Shaping a nanobody interface against a YchJ-like protein

The target is a YchJ-like middle NTF2-like domain-containing protein from Polyangiaceae. Its site spans helices, strands and loops, combining aromatic and aliphatic side chains with charged ones.

Target sequence: MAPARDCPCCSGLQYARCCAPYHRGEREAPTAEALMRSRFSAYARKESAYVFRTLHPEHEDKKRPEAKVLREIRDATSTLKFMRLDVLDRDGPDEAGVWHVLFHARVFEKGKNRSFIELSEFAHDGVGIRYRSGKQMPAAYVTDPAGLTIAAFRAMDP

Starting nanobody sequence: QVQLQESGGGLVQPGGSLRLSCAASGFNISKSGMSWVRQAPGEGREWVSSIGPSGNSKYYADSVKGRFTIARDNVKNTLYLLMDSLKSDDTAVYYCARMMIFNIPSSWGQGTQVTVSS

In silico complex, binder last:
């Protein structure tokens, strides 16, 4: 029996009442933020199939054999600790139906800081909101992430 | 299908220089973010440098800033790390990686050993 745990997406809710229904395929994430949080918690919980399933058809990895992508996800994350997720800003949808979410992910590998800030792009694929692409910078390049906006991040030319 | 092969490592004295190469196949290097990471024995993989998909944004860990330069050649589909003023602390196996998951690189090649010793 696994102990009850807060959702790794840092929503403040228990996993069973937050991201678990999305991971189990019971519901689609209703917003770009919810999708982004569900993808972060999927990485933390090794729900690799969900990570692949929520890629937009235009994403390069969606065009590759699923089994290979799933193995790459497992290998890349096997030694990572997903410590915290903070949503900093969001916008959308624009005229082309695109949402953005800016977030700070605190991630470590055996004590090495791998944390980053990403501006993620989301669009609907006809079934649900999907992750299409992202632009990143190392968290160390931002002095105070907590106040960062999408406009400020874009001005940094990531 | 996706393959990355690092080369150019070796033994060098402190203060020396090396150029690492990473030949990529199975994807277009200009459409992905790319990184160099390094790993000393018993440690986690330490991020060294990244270049964004457009090639305009280049990032360096504080420990290498001013000494290392990341570059790429889109025609040859090859990523480079130019290392100057090498120190013993730079001794590690160096890996290149495609950015796959929220800028969480995976190591796809065998890596190339850089050893800096007096």
């Amino acid at each position: 029996m696994a102990p009850a745990r807060d959702c790794p997406c840092c929503s403040g809710l228990q996993y069973a009442r937050c991201c678990a229904p999305y991971h189990r395929g019971e519901r689609e994430a209703p917003t770009a933020e919810a999708l982004m949080r569900s993808r972060f918690s999927a990485y933390a919980r090794k729900e690799s199939a969900y990570v692949f399933r929520t890629l937009h058809p235009e994403h390069e990895d969606k065009k590759r054999p699923e089994a290979k992508v799933l193995r790459e996800i497992r290998d890349a994350t096997s030694t990572l600790k997903f410590m915290r997720l903070d949503v900093l800003d969001r916008d959308g949808p624009d005229e082309a139906g695109v949402w953005h979410v800016l977030f700070h992910a605190r991630v470590f590998e055996k004590g090495k800081n791998r944390s980053f800030i990403e501006l993620s792009e989301f669009a609907h694929d006809g079934v649900g909101i999907r992750y299409r692409s992202g632009k990143q910078m190392p968290a160390a390049y931002v002095t105070d992430p907590a106040g960062l906006t999408i406009a400020a991040f874009r001005a940094m030319d990531p | 299908q996706v393959q990355l092969q690092e080369s150019g490592g070796g033994l060098v004295q402190p203060g020396g220089s090396l150029r690492l190469s990473c030949a990529a196949s199975g994807f277009n290097i200009s459409k992905s973010g790319m990184s160099w990471v390094r790993q000393a024995p018993g440690e986690g993989r330490e991020w060294v440098s990244s270049i964004g998909p457009s090639g305009n944004s280049k990032y360096y860990a504080d420990s290498v800033k001013g000494r290392f330069t990341i570059a790429r050649d889109n025609v040859k589909n090859t990523l480079y790390l130019l290392m100057d003023s090498l120190k013993s602390d730079d001794t590690a196996v160096y890996y290149c990686a495609r950015m796959m998951i929220f800028n969480i690189p995976s190591s796809w090649g065998q890596g190339t050993q850089v050893t800096v010793s007096s």

Residues are numbered sequentially along each chain, rather than by an antibody scheme. All structures and binding outcomes here are predicted, and none is measured. Each step modifies the running best, initially the starting nanobody, and is compared with it.

Step 1 makes the swaps Y59H/F102Y, and predicted affinity decreases sharply. Beforehand, binder Y59 in CDR2 rests on target M137, P138 and Y141, while F102 in CDR3 sits among target R39, Y43, F103 and F116. The variant cannot be placed reliably. Burying a hydroxyl in this largely aromatic pocket may be costly, but either swap could be responsible.

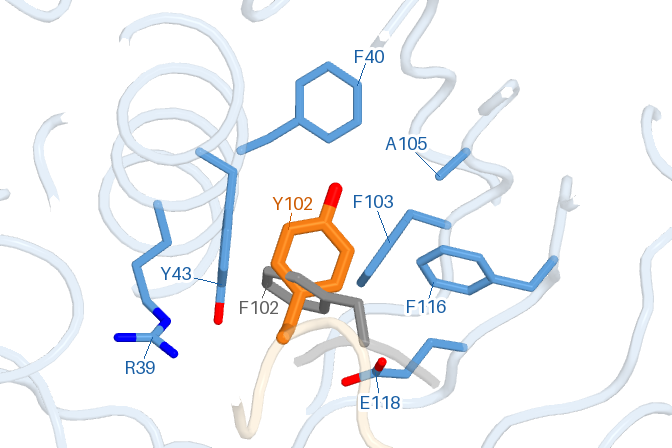
F102Y beside target R39, Y43, F103 and F116, with the old side chain gray, the new one orange and target residues blue. Here and below, any dashes link polar atoms that lie close in one sampled model; the discussion ignores those that don't recur across predictions.

Step 2, S57I/Y59V in CDR2, decreases predicted affinity. Binder I57 touches target Y141 and P158 but lacks serine's hydrogen bonds to the backbone of target D157 and P158. The shorter V59 no longer reaches target M137, and a framework salt bridge to target K112 disappears. New hydrogen bonds from binder S54 and N56 apparently do not compensate.

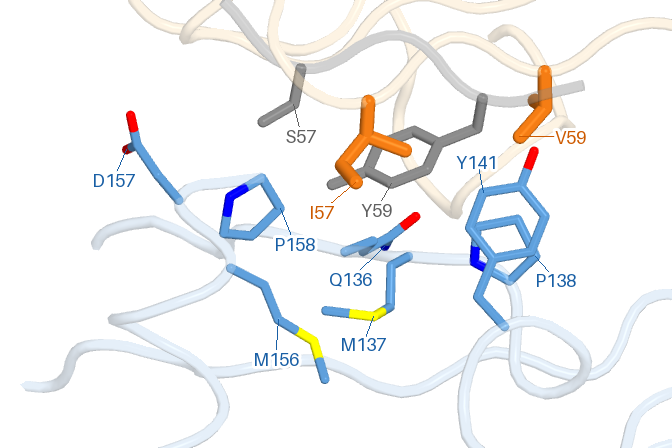
S57I/Y59V with target M137, P138, Y141, D157 and P158.

With I101S/S106A in CDR3, step 3 increases predicted affinity. Binder position 101 leaves target Y43 and I73 to lie against Y131, while position 106 stays peripheral, grazing target E72 instead of A76. A small polar residue may suit position 101, although this step cannot separate the swaps. Both enter the running best.

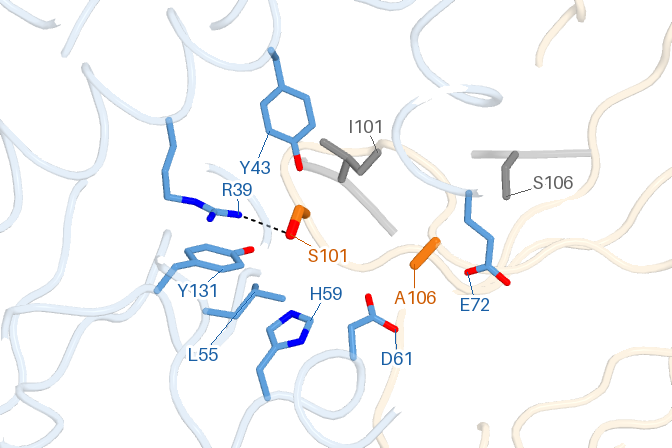
I101S/S106A with target R39, Y43, E72 and Y131.

Step 4 introduces S57F/A106K, and predicted affinity falls steeply. Binder F57 spreads over target M137 and M156 through P158, giving up a hydrogen bond. Binder K106 forms a salt bridge with target D61 but also approaches the positive R64. Repulsion or the loss of serine may outweigh the added contacts.

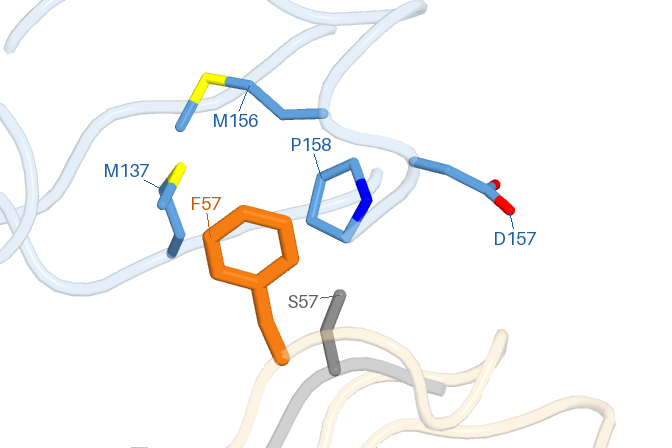
S57F with target M137, M156, D157 and P158.

Step 5, S57M/Y59I, leaves predicted affinity about unchanged. The binder shifts, with M57 covering target M137, Y141, M156 and P158, and I59 retaining only P138. Methionine seems to take over surface that tyrosine vacates. The running best stays as it is.

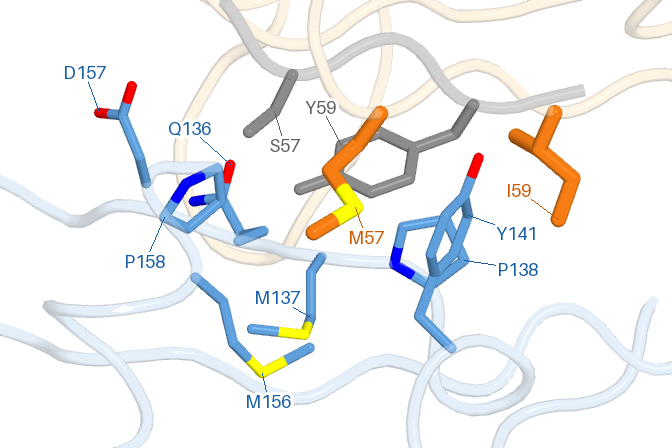
S57M/Y59I with target M137, P138, Y141, M156 and P158.

In step 6, S54D in CDR2 brings a large decrease in predicted affinity. Serine only brushes target D157, whereas aspartate makes a salt bridge with target K135. However, binder S57 moves its hydrogen bond from the backbone of target D157 to the side chain and loses P158. An added negative charge near D157 may unsettle this arrangement.

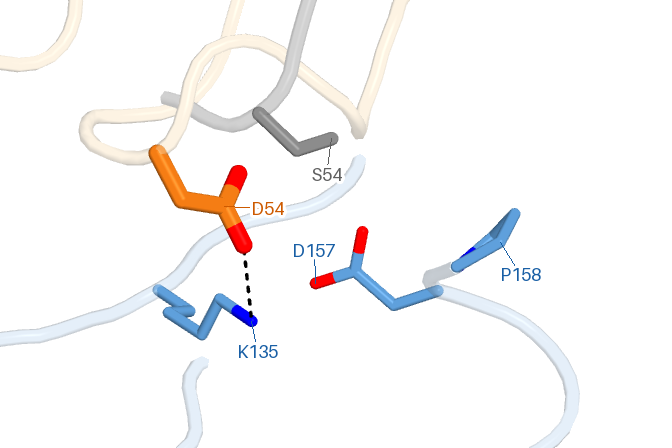
S54D with target K135, D157 and P158.

Step 7 makes S32F in CDR1, and predicted affinity increases. Serine has no consistent partner, while phenylalanine lies against target E60, plausibly covering the nonpolar part of its side chain. This swap joins the running best.

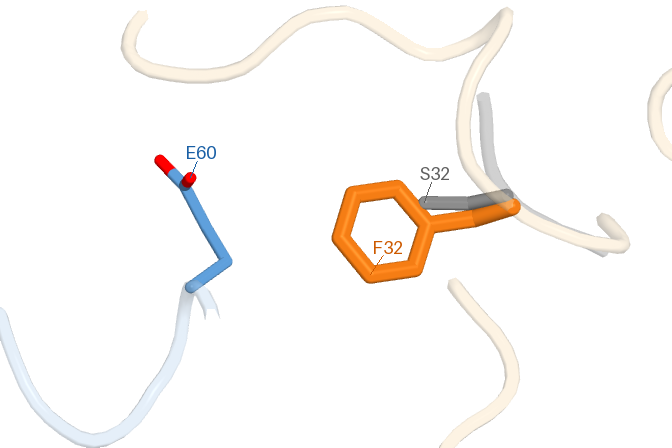
S32F with target E60.

Step 8, G52W in CDR2, greatly decreases predicted affinity. Glycine lies just within reach of target P158, and the tryptophan variant has no dependable binding geometry. There may be no room for the large ring, or the loop may need glycine's backbone freedom.

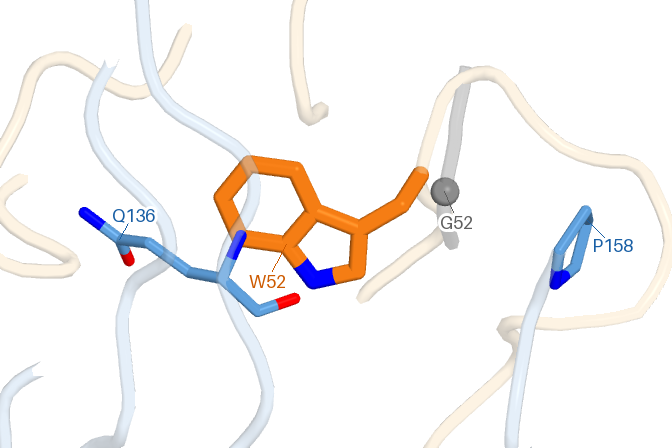
G52W with target Q136 and P158.

With R98N in CDR3, step 9 sharply decreases predicted affinity. Binder R98 forms a salt bridge with target D61 despite the nearby target R64. The variant yields no trustworthy complex, but short, neutral asparagine cannot make that bridge, which suggests the charge pair matters.

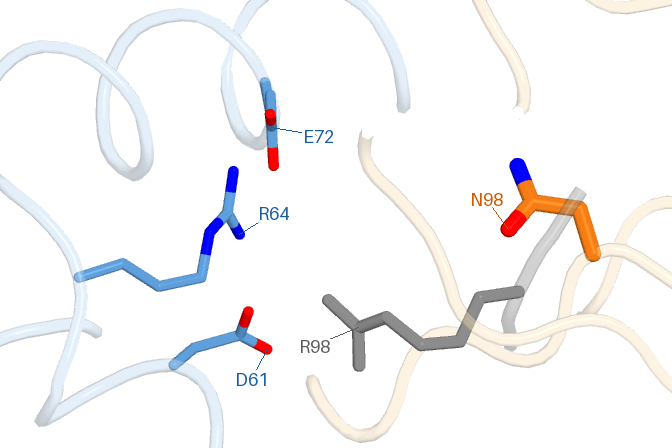
R98N with target D61, R64 and E72.

Step 10 applies S101I, and predicted affinity decreases. In the current running best, S101 hydrogen-bonds to target R39 and Y43 and touches Y131. Isoleucine replaces these with packing against Y43 and I73, and the backbone of binder M100 loses its bond to target Q136. This single swap supports a preference for serine, probably for its size and hydroxyl.

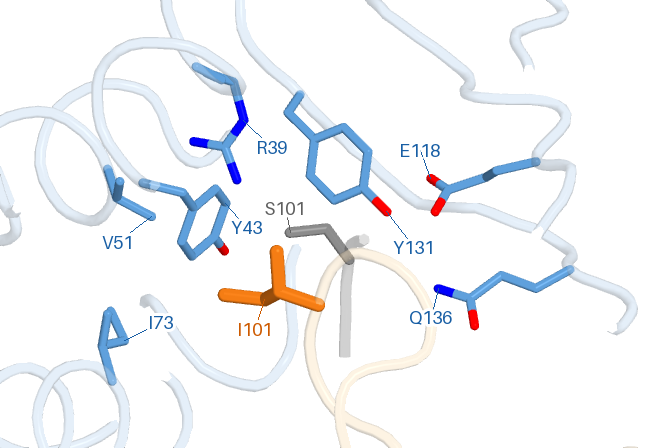
S101I with target R39, Y43, I73, Y131 and Q136.

Step 11, P53G/S101I, decreases predicted affinity steeply. Binder I101 keeps target Y131 but lacks serine's hydrogen bonds, and CDR2 position 53 loses its faint contact with target P158. The drop exceeds that of S101I alone, so glycine may add a cost by loosening the loop.

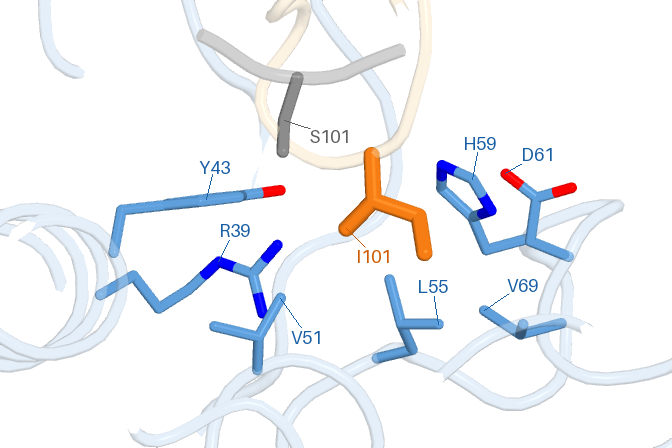
S101I with target R39, Y43, V51 and L55.

Step 12 tries M100R/S101L, with a large decrease in predicted affinity. Beforehand, binder M100 leans on target I73 and S101 bonds to target R39 and Y43. The variant's placement is too uncertain to read contacts from. Leucine removes the hydroxyl and arginine brings charge to a nonpolar contact, so both may contribute.

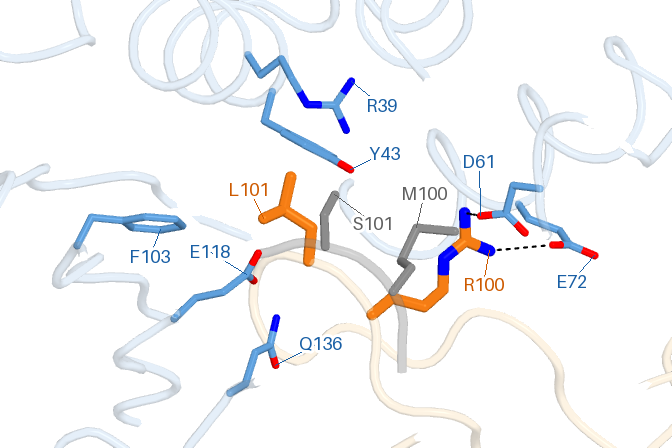
M100R/S101L with target R39, Y43, E118 and Q136.

In step 13, S57Y/I104L sharply decreases predicted affinity. Binder Y57 reaches target M137 and Y141 but loses the bond to D157, while binder Y59 loses M137, suggesting that the two tyrosines compete. In CDR3, L104 keeps target Y43 but trades A76 and T77 for L80. Neither swap can be singled out.

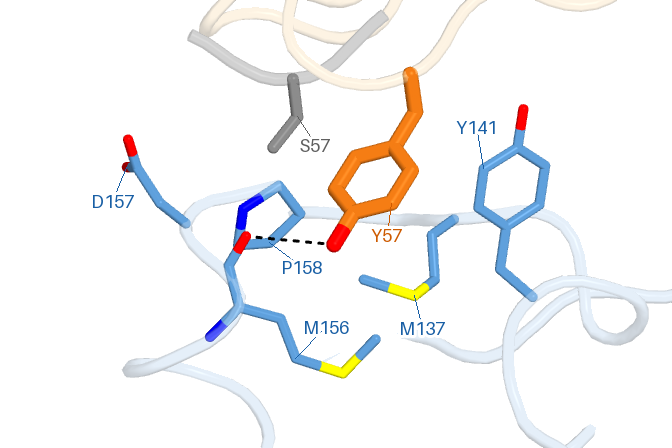
S57Y with target M137, Y141, M156, D157 and P158.

Step 14 makes P53L/Y59D, and predicted affinity decreases. Binder position 53 exchanges a glancing contact with target P158 for packing against K135, but D59 retains only target P138, losing M137 and Y141. A short, charged side chain is probably a poor match for this hydrophobic patch, though removing proline may matter too.

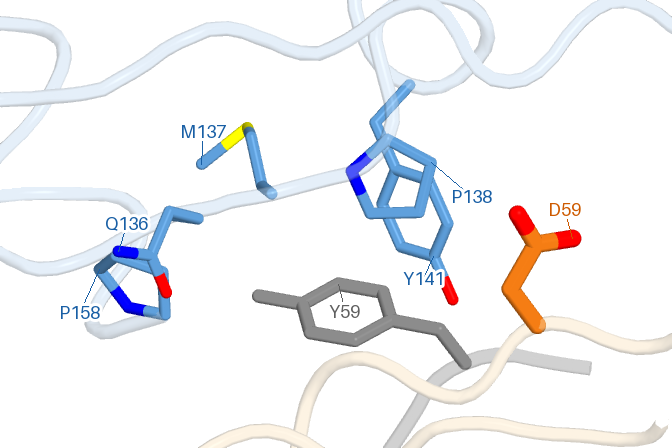
Y59D with target M137, P138 and Y141.

With I29F/P105M, step 15 increases predicted affinity. Binder position 29 in CDR1 has no stable target contact before or after, and position 105 in CDR3 still only skims target A76 and R114, so direct contacts do not explain the gain. Elsewhere, binder N28 and W108 gain hydrogen bonds to target E60 and E72, and binder W47 meets target R114, while binder M100 and S107 lose contacts with target I73 and E72. The loops may have resettled. Both swaps are kept.

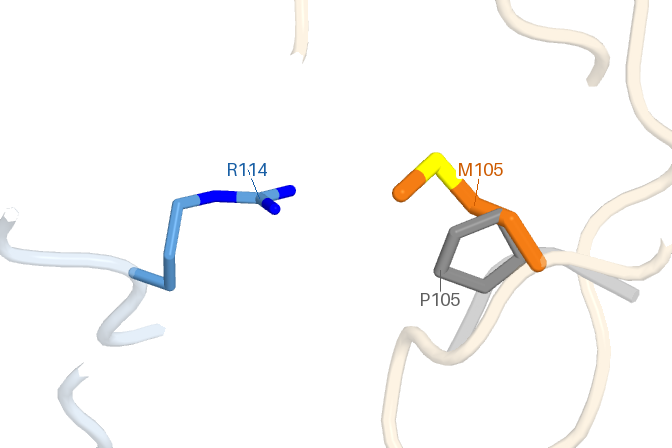
P105M with target R114.

The best design overall carries I29F/S32F/I101S/P105M/S106A. Its predicted affinity is far higher than that of the start, and its interface is modelled with confidence.

Final sequence: QVQLQESGGGLVQPGGSLRLSCAASGFNFSKFGMSWVRQAPGEGREWVSSIGPSGNSKYYADSVKGRFTIARDNVKNTLYLLMDSLKSDDTAVYYCARMMSFNIMASWGQGTQVTVSS

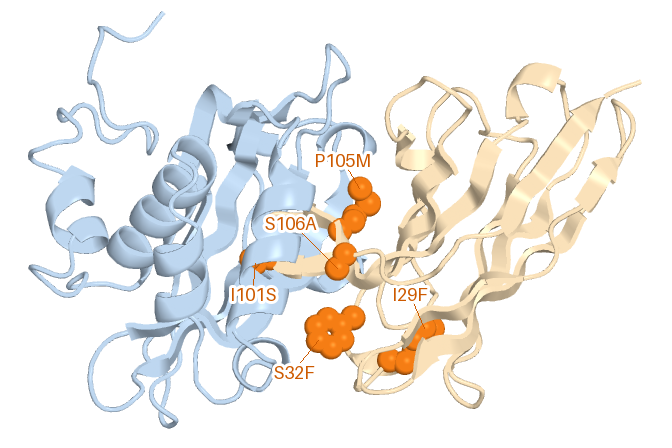
The final complex, with the target pale blue, the binder pale orange and side chains that differ from the start as orange spheres.

For this target, the predictions favor a CDR3 with phenylalanine at 102 in the aromatic pocket, serine at 101 bonding to target R39 and Y43, and arginine at 98 paired with target D61. In CDR1 they favor phenylalanine at 32 against target E60, while binder F29 and M105 are supported only as a pair. In CDR2, small polar residues at 54 and 57 engage the target's tail around D157, and tyrosine at 59 covers target M137, P138 and Y141, although M57 with I59 does about as well. The predictions argue against bulk at binder position 52, negative charge at 54, losing arginine at 98 and larger hydrophobic residues at 101. Aromatic residues at 57 and replacements for proline at 53 also look unfavorable, though they appear only alongside other swaps.